# Designing a minibinder for the RimO TRAM domain

The target is the TRAM domain of RimO, the ribosomal protein uS12 methylthiotransferase of Cytophaga hutchinsonii.

Target sequence: EKKIGNTYKVLFDRKEGGYFIGRTEHDSPEVDNEVMVSAKDQYVRIGDFANVKINDAAEFDLFGEIVK

Starting binder, 90 residues: QSKEEIAEIGIEAAIDLAKEFVNDKDTMKEFLKRFSEKLEDPEKAKELQKLIDADMPYEAMSTADEMVENGASDEEKIFFKQLMLELANQ

The target site comprises strand residues Lys15, Glu16, Tyr19 and Phe20, with loop residues Gly17, Gly18 and Ala39 through Ile46. All structures and binding outcomes here are computational estimates, and none has been measured. Each candidate changes the best design so far. Below, residues belong to the binder unless marked as the target's.

## Ala18 to Gln

Problem: Ala18, in helix 2, makes no steady target contact. Would a Gln variant bind more weakly or more strongly?

Solution: More weakly, by prediction. No reliable pose emerges, so contacts cannot explain the loss.

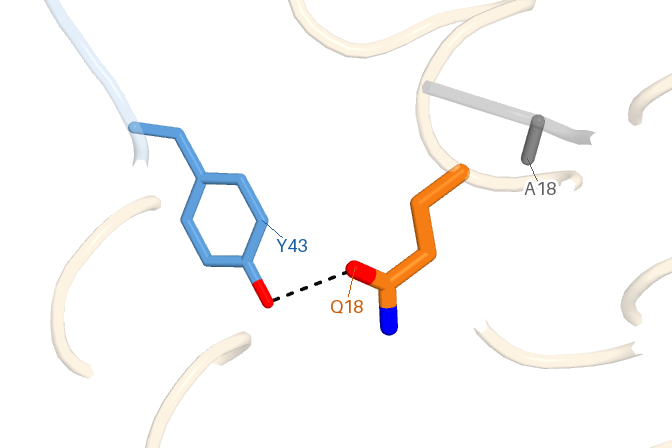
Ala18 to Gln near target Tyr43, with the old side chain gray, the new one orange and target residues blue. In every panel, a dashed line is a polar contact in that particular model; the text counts only contacts that most of the models share.

## Glu59 to Phe, Met61 to Ile, Glu66 to Asp

Problem: In helix 5, Glu59 rests against target Lys15, Glu66 forms a salt bridge with that lysine, and Met61 touches target Tyr43. Could these changes tighten the hold?

Solution: No, a looser hold is predicted. The binder's placement is uncertain, and no single change can be blamed.

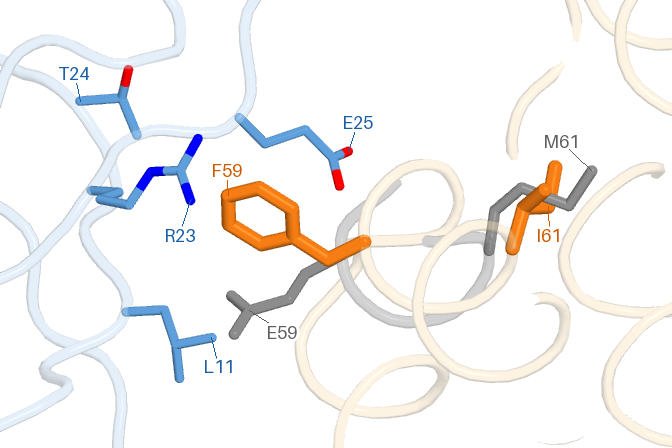
Glu59 to Phe and Met61 to Ile, with the old binder overlaid on the new pose, near target Leu11, Arg23, Thr24 and Glu25.

## Glu12 to Asp, Ile15 to Val, Ser62 to Gln

Problem: In helix 2, Glu12 and Ile15 lie against target Arg45, with Glu12 forming a salt bridge. Ser62, in helix 5, meets target Lys15 and Phe20. Is binding increased, decreased or unchanged?

Solution: Decreased in the model, with no dependable pose. Gln may crowd the serine's space, but its effect is not isolated.

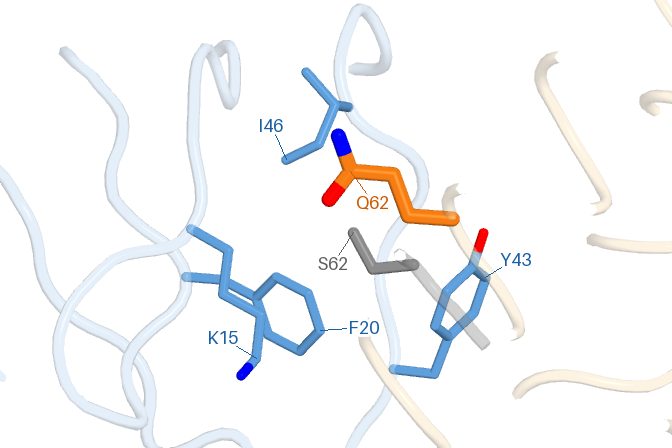
Ser62 to Gln among target Lys15, Phe20, Tyr43 and Ile46.

## Asp65 to Glu

Problem: Asp65, in helix 5, nestles against target Arg45 in a salt bridge. Is Glu positive, negative or null for affinity?

Solution: Probably negative, as computed, and the pose is unclear. The charge is preserved, so the extra length may fit poorly.

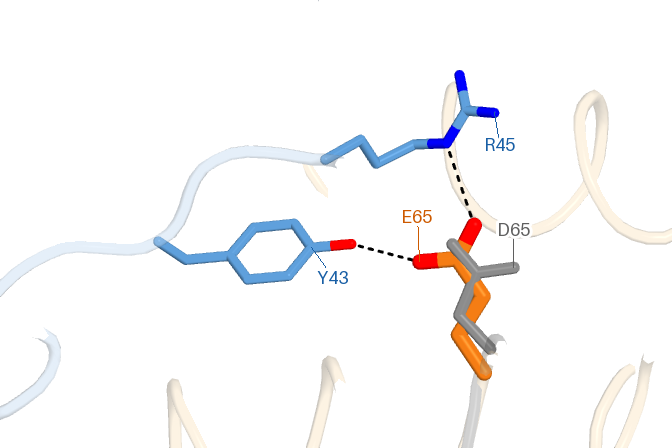
Asp65 to Glu beside target Tyr43 and Arg45.

## Tyr58 to Asn

Problem: Tyr58, in helix 5, lies across target Phe20 and the target loop from Ala39 to Tyr43. Is Asn a neutral change?

Solution: No, the prediction is that it is probably detrimental. No trustworthy pose results, and a small amide plausibly cannot cover the surface that the ring does.

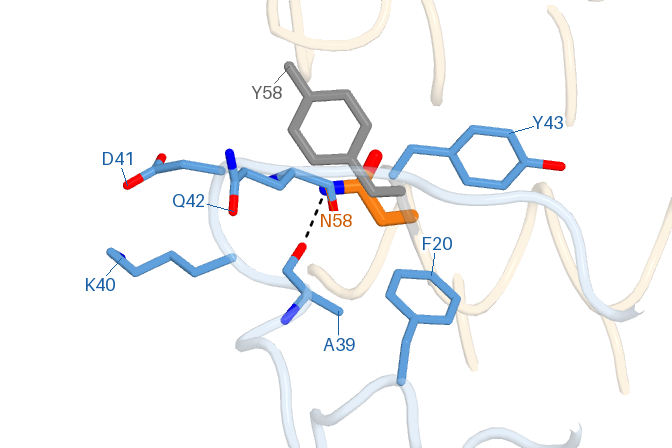
Tyr58 to Asn with target Phe20 and Ala39 through Tyr43.

## Tyr58 to Trp

Problem: Trp keeps an aromatic side chain where Tyr58 meets that same patch. Would binding be weaker or stronger?

Solution: Weaker, the model suggests, without settling on a pose. Since both smaller and larger replacements fare poorly, tyrosine's particular shape may matter.

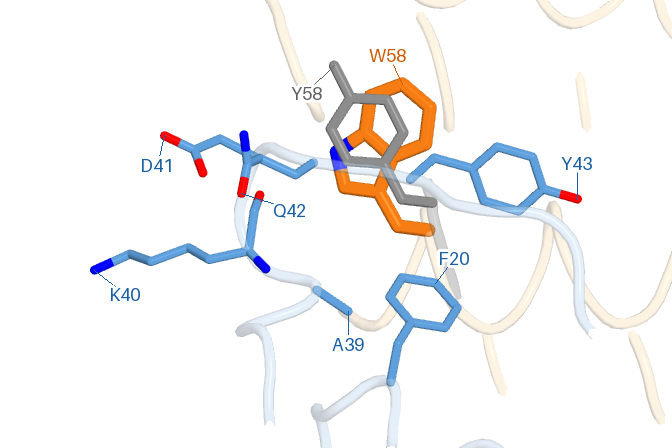
Tyr58 to Trp with target Phe20 and Ala39 through Tyr43.

## Tyr58 to Val, Glu59 to Asp, Met61 to Tyr

Problem: Tyr58 covers that patch, Glu59 touches target Lys15, and Met61 meets target Tyr43. Could changing all three give a tighter hold?

Solution: No, the expected hold is looser and the placement unreliable. Losing Tyr58 may contribute, although the other changes could too.

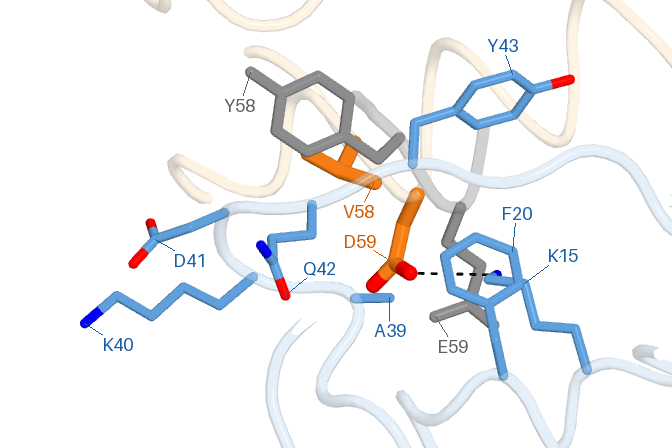
Tyr58 to Val and Glu59 to Asp with target Lys15, Phe20 and Ala39 through Tyr43.

## Asp16 to Glu

Problem: Asp16, in helix 2, sits near the similarly charged target Asp48. Does Glu leave binding increased, decreased or unchanged?

Solution: About unchanged, by prediction. Glu16 has no steady target contact, suggesting that the original repulsion costs little. The starting binder remains the best design so far.

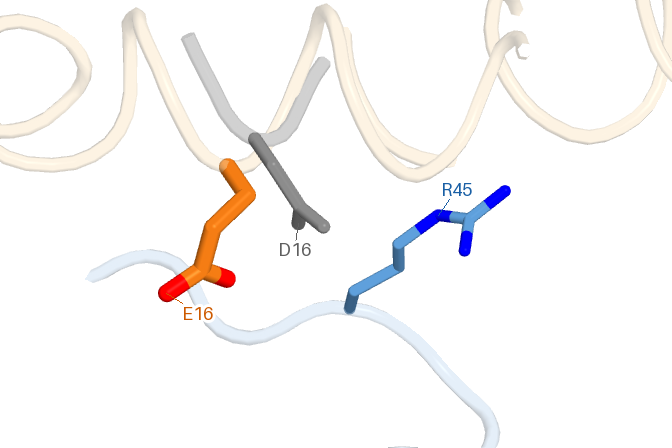
Asp16 to Glu near target Arg45.

## Met56 to Glu, Pro57 to Ser, Phe79 to Arg

Problem: Loop residue Met56 grazes target Gly18, while Pro57 in helix 5 and Phe79 in helix 6 lack steady target contacts. Are these changes positive, negative or null for affinity?

Solution: Negative, as computed, with no convincing pose. Replacing hydrophobic residues with charged ones might disturb the binder's own fold.

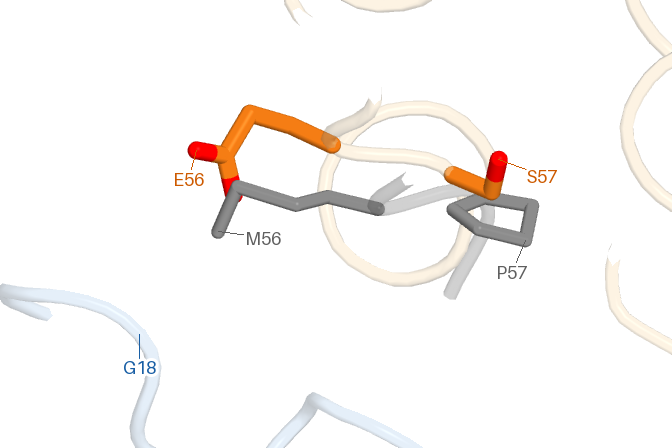
Met56 to Glu and Pro57 to Ser near target Gly18.

## Glu66 to Lys

Problem: Glu66 forms a salt bridge with target Lys15. Is Lys a neutral change for binding?

Solution: No, it is predicted to be detrimental. The pose is uncertain, but reversing the charge presumably removes an attraction and may add repulsion.

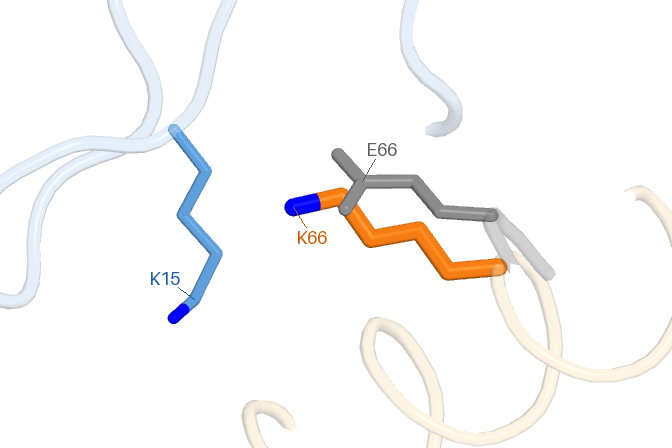
Glu66 to Lys beside target Lys15.

## Lys19 to Asp, Lys25 to Val, Ser62 to Phe

Problem: Lys19, in helix 2, has no steady target partner. Lys25, in helix 3, hydrogen-bonds to the backbone of target Lys40, close to its like charge. Ser62 touches target Lys15 and Phe20. Would binding be weaker or stronger?

Solution: Weaker in the model, which cannot place the binder confidently. Bulk at position 62 and a lost hydrogen bond are both possible causes.

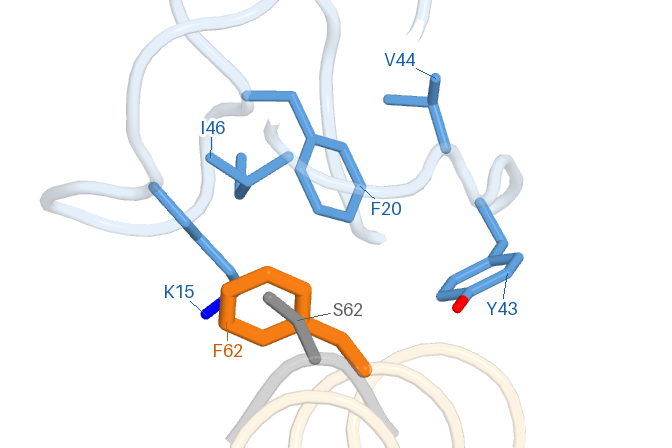
Ser62 to Phe among target Lys15, Phe20, Tyr43, Val44 and Ile46.

## Glu12 to Asp

Problem: Glu12 both leans on target Arg45 and pairs with its charge. Could Asp alone tighten the hold?

Solution: Yes, a tighter hold is predicted, and this change is carried forward. Asp12 keeps the salt bridge without the packing, and the shorter side chain perhaps gives up less freedom in pairing. Its earlier appearance in a losing trio shows how grouped changes can hide a useful one.

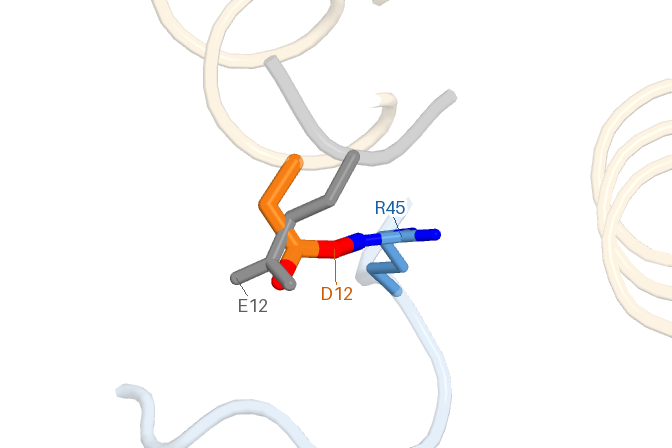
Glu12 to Asp beside target Arg45.

## Lys25 to Glu, Ser62 to Gln, Thr63 to Glu

Problem: Lys25 now only brushes target Lys40. Ser62 meets target Lys15 and Phe20, and neighbouring Thr63 hydrogen-bonds to target Lys15. Is binding increased, decreased or unchanged?

Solution: Greatly decreased, by prediction, with no reliable pose. Two longer side chains may crowd target Lys15, though the three changes cannot be separated.

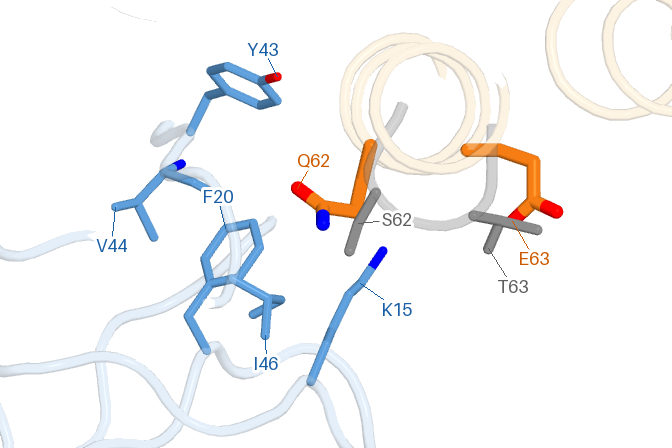
Ser62 to Gln and Thr63 to Glu with target Lys15, Phe20, Tyr43, Val44 and Ile46.

## Glu66 to Tyr

Problem: In the best design so far, Glu66 makes only glancing contact with target Lys15. Is Tyr positive, negative or null for affinity?

Solution: Negative, as modelled, and the pose is unresolved. Together with the Lys result, this suggests that negative charge helps here even without close pairing.

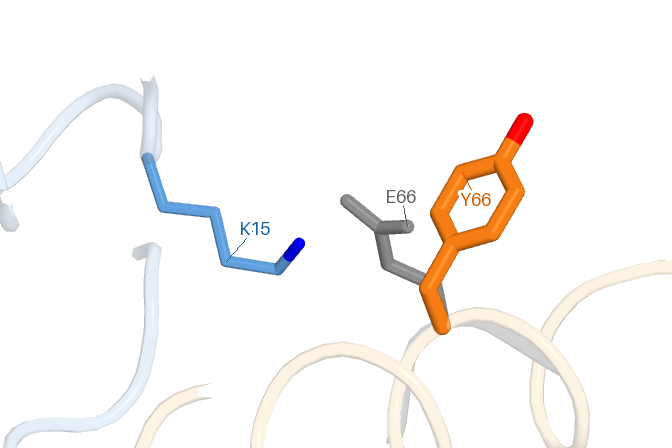
Glu66 to Tyr beside target Lys15.

## Glu59 to Tyr

Problem: Glu59 rests against target Lys15. Is Tyr a neutral change?

Solution: No, it is predicted to be highly beneficial, and it is kept. Tyr59 contacts target Lys15, Glu16, Gly18 and Ala39, and hydrogen-bonds to the backbone of target Glu16 and Gly17. The ring probably covers this turn while the hydroxyl anchors it. Phe lacks that hydroxyl, but it came with other changes, so the comparison is only suggestive.

Elsewhere, Lys19 replaces Val22 against target Tyr43, while Asp16 and Lys25 approach the like charges of target Asp48 and Lys40, respectively.

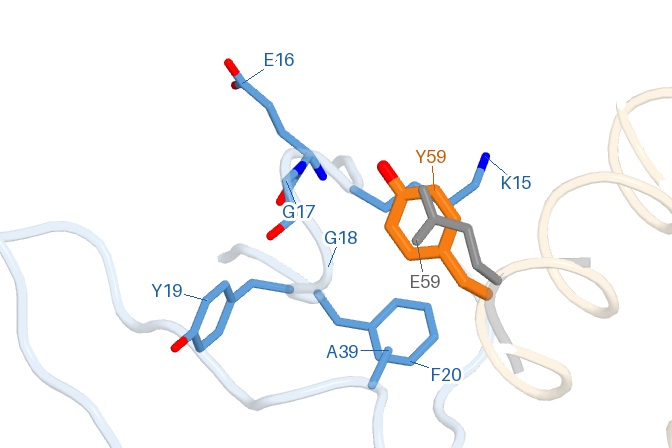
Glu59 to Tyr with target Lys15 through Phe20 and Ala39.

## Ala18 to Gln, Ser62 to Ala, Ile78 to Leu

Problem: Ser62 touches target Lys15 and Phe20, whereas Ala18 and the helix 6 residue Ile78 lack steady target contacts. Would binding be weaker or stronger?

Solution: Slightly stronger, by prediction, and all three changes are kept. Gln18 lies against target Tyr43 and hydrogen-bonds to it. Ala62 retains the serine's partners and adds that tyrosine, while Leu78 makes no steady contact. Asp65 gains a hydrogen bond to target Tyr43, and Glu66 reaches target Ile46. Asp16 is no longer close to target Asp48, and Lys19 loses both its salt bridge to that aspartate and its contact with target Tyr43.

A snugger fit around the tyrosine may explain the gain, but no single change earns the credit. Gln18 alone is unfavorable in the starting binder, so context may matter.

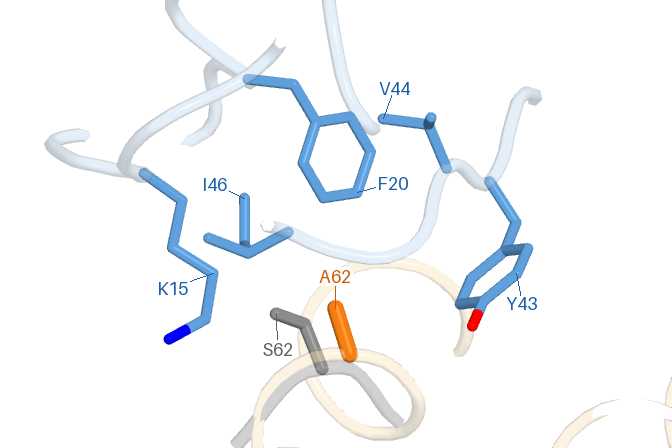
Ser62 to Ala among target Lys15, Phe20, Tyr43, Val44 and Ile46.

## Met28 to Phe

Problem: Met28, in helix 3, has no steady target contact. Could Phe tighten the hold?

Solution: No, the predicted hold is looser, and Met28 stays. Phe28 reaches target Tyr43, but Gln18 and Ala62 lose their contacts with it. Lys19 regains its salt bridge with target Asp48, and Lys25 hydrogen-bonds to the backbone of target Lys40, near its like charge. The new ring seems to displace more useful interactions than it adds.

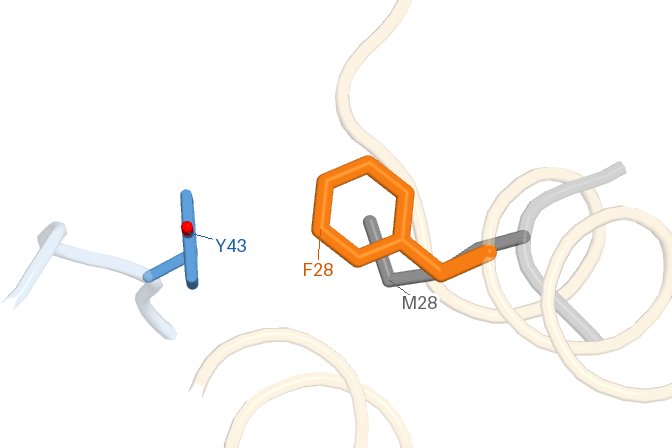
Met28 to Phe beside target Tyr43.

## What the target wants from a binder

The best design overall combines Glu12 to Asp, Ala18 to Gln, Glu59 to Tyr, Ser62 to Ala and Ile78 to Leu. It is predicted to bind far better than the start, with moderate confidence in the modelled interface.

Final binder: QSKEEIAEIGIDAAIDLQKEFVNDKDTMKEFLKRFSEKLEDPEKAKELQKLIDADMPYYAMATADEMVENGASDEEKLFFKQLMLELANQ

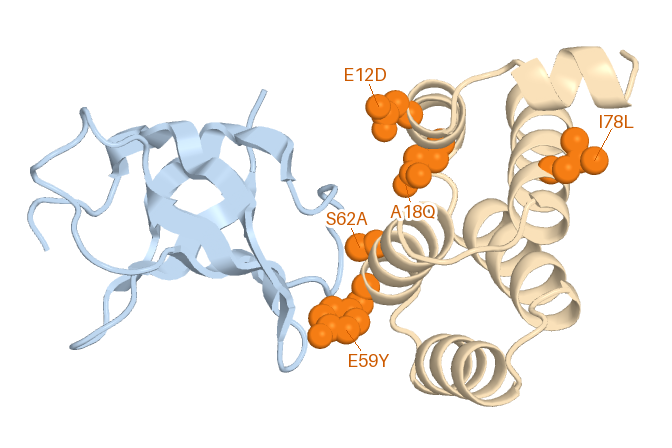
The final complex, with the target pale blue, the binder pale orange and side chains that differ from the start as orange spheres.

The predictions favor two tyrosines on helix 5: Tyr58 against the target loop from Lys40 to Tyr43, and Tyr59 hydrogen-bonded to the backbone of target Glu16. They also favor acidic partners for the target's positive charges. Asp12 and Glu69 pair with target Arg45, which Ile15 also touches, and Glu66 pairs with target Lys15, which also hydrogen-bonds to Thr63. Target Tyr43 is surrounded by nonpolar Val22, Met61 and Ala62, with hydrogen bonds from Gln18 and Asp65.

The predictions argue against replacing Tyr58, removing the negative charge at position 66, placing Phe at 28 and, probably, lengthening Asp65. A small residue at 62 looks preferable, though that evidence comes only from grouped changes.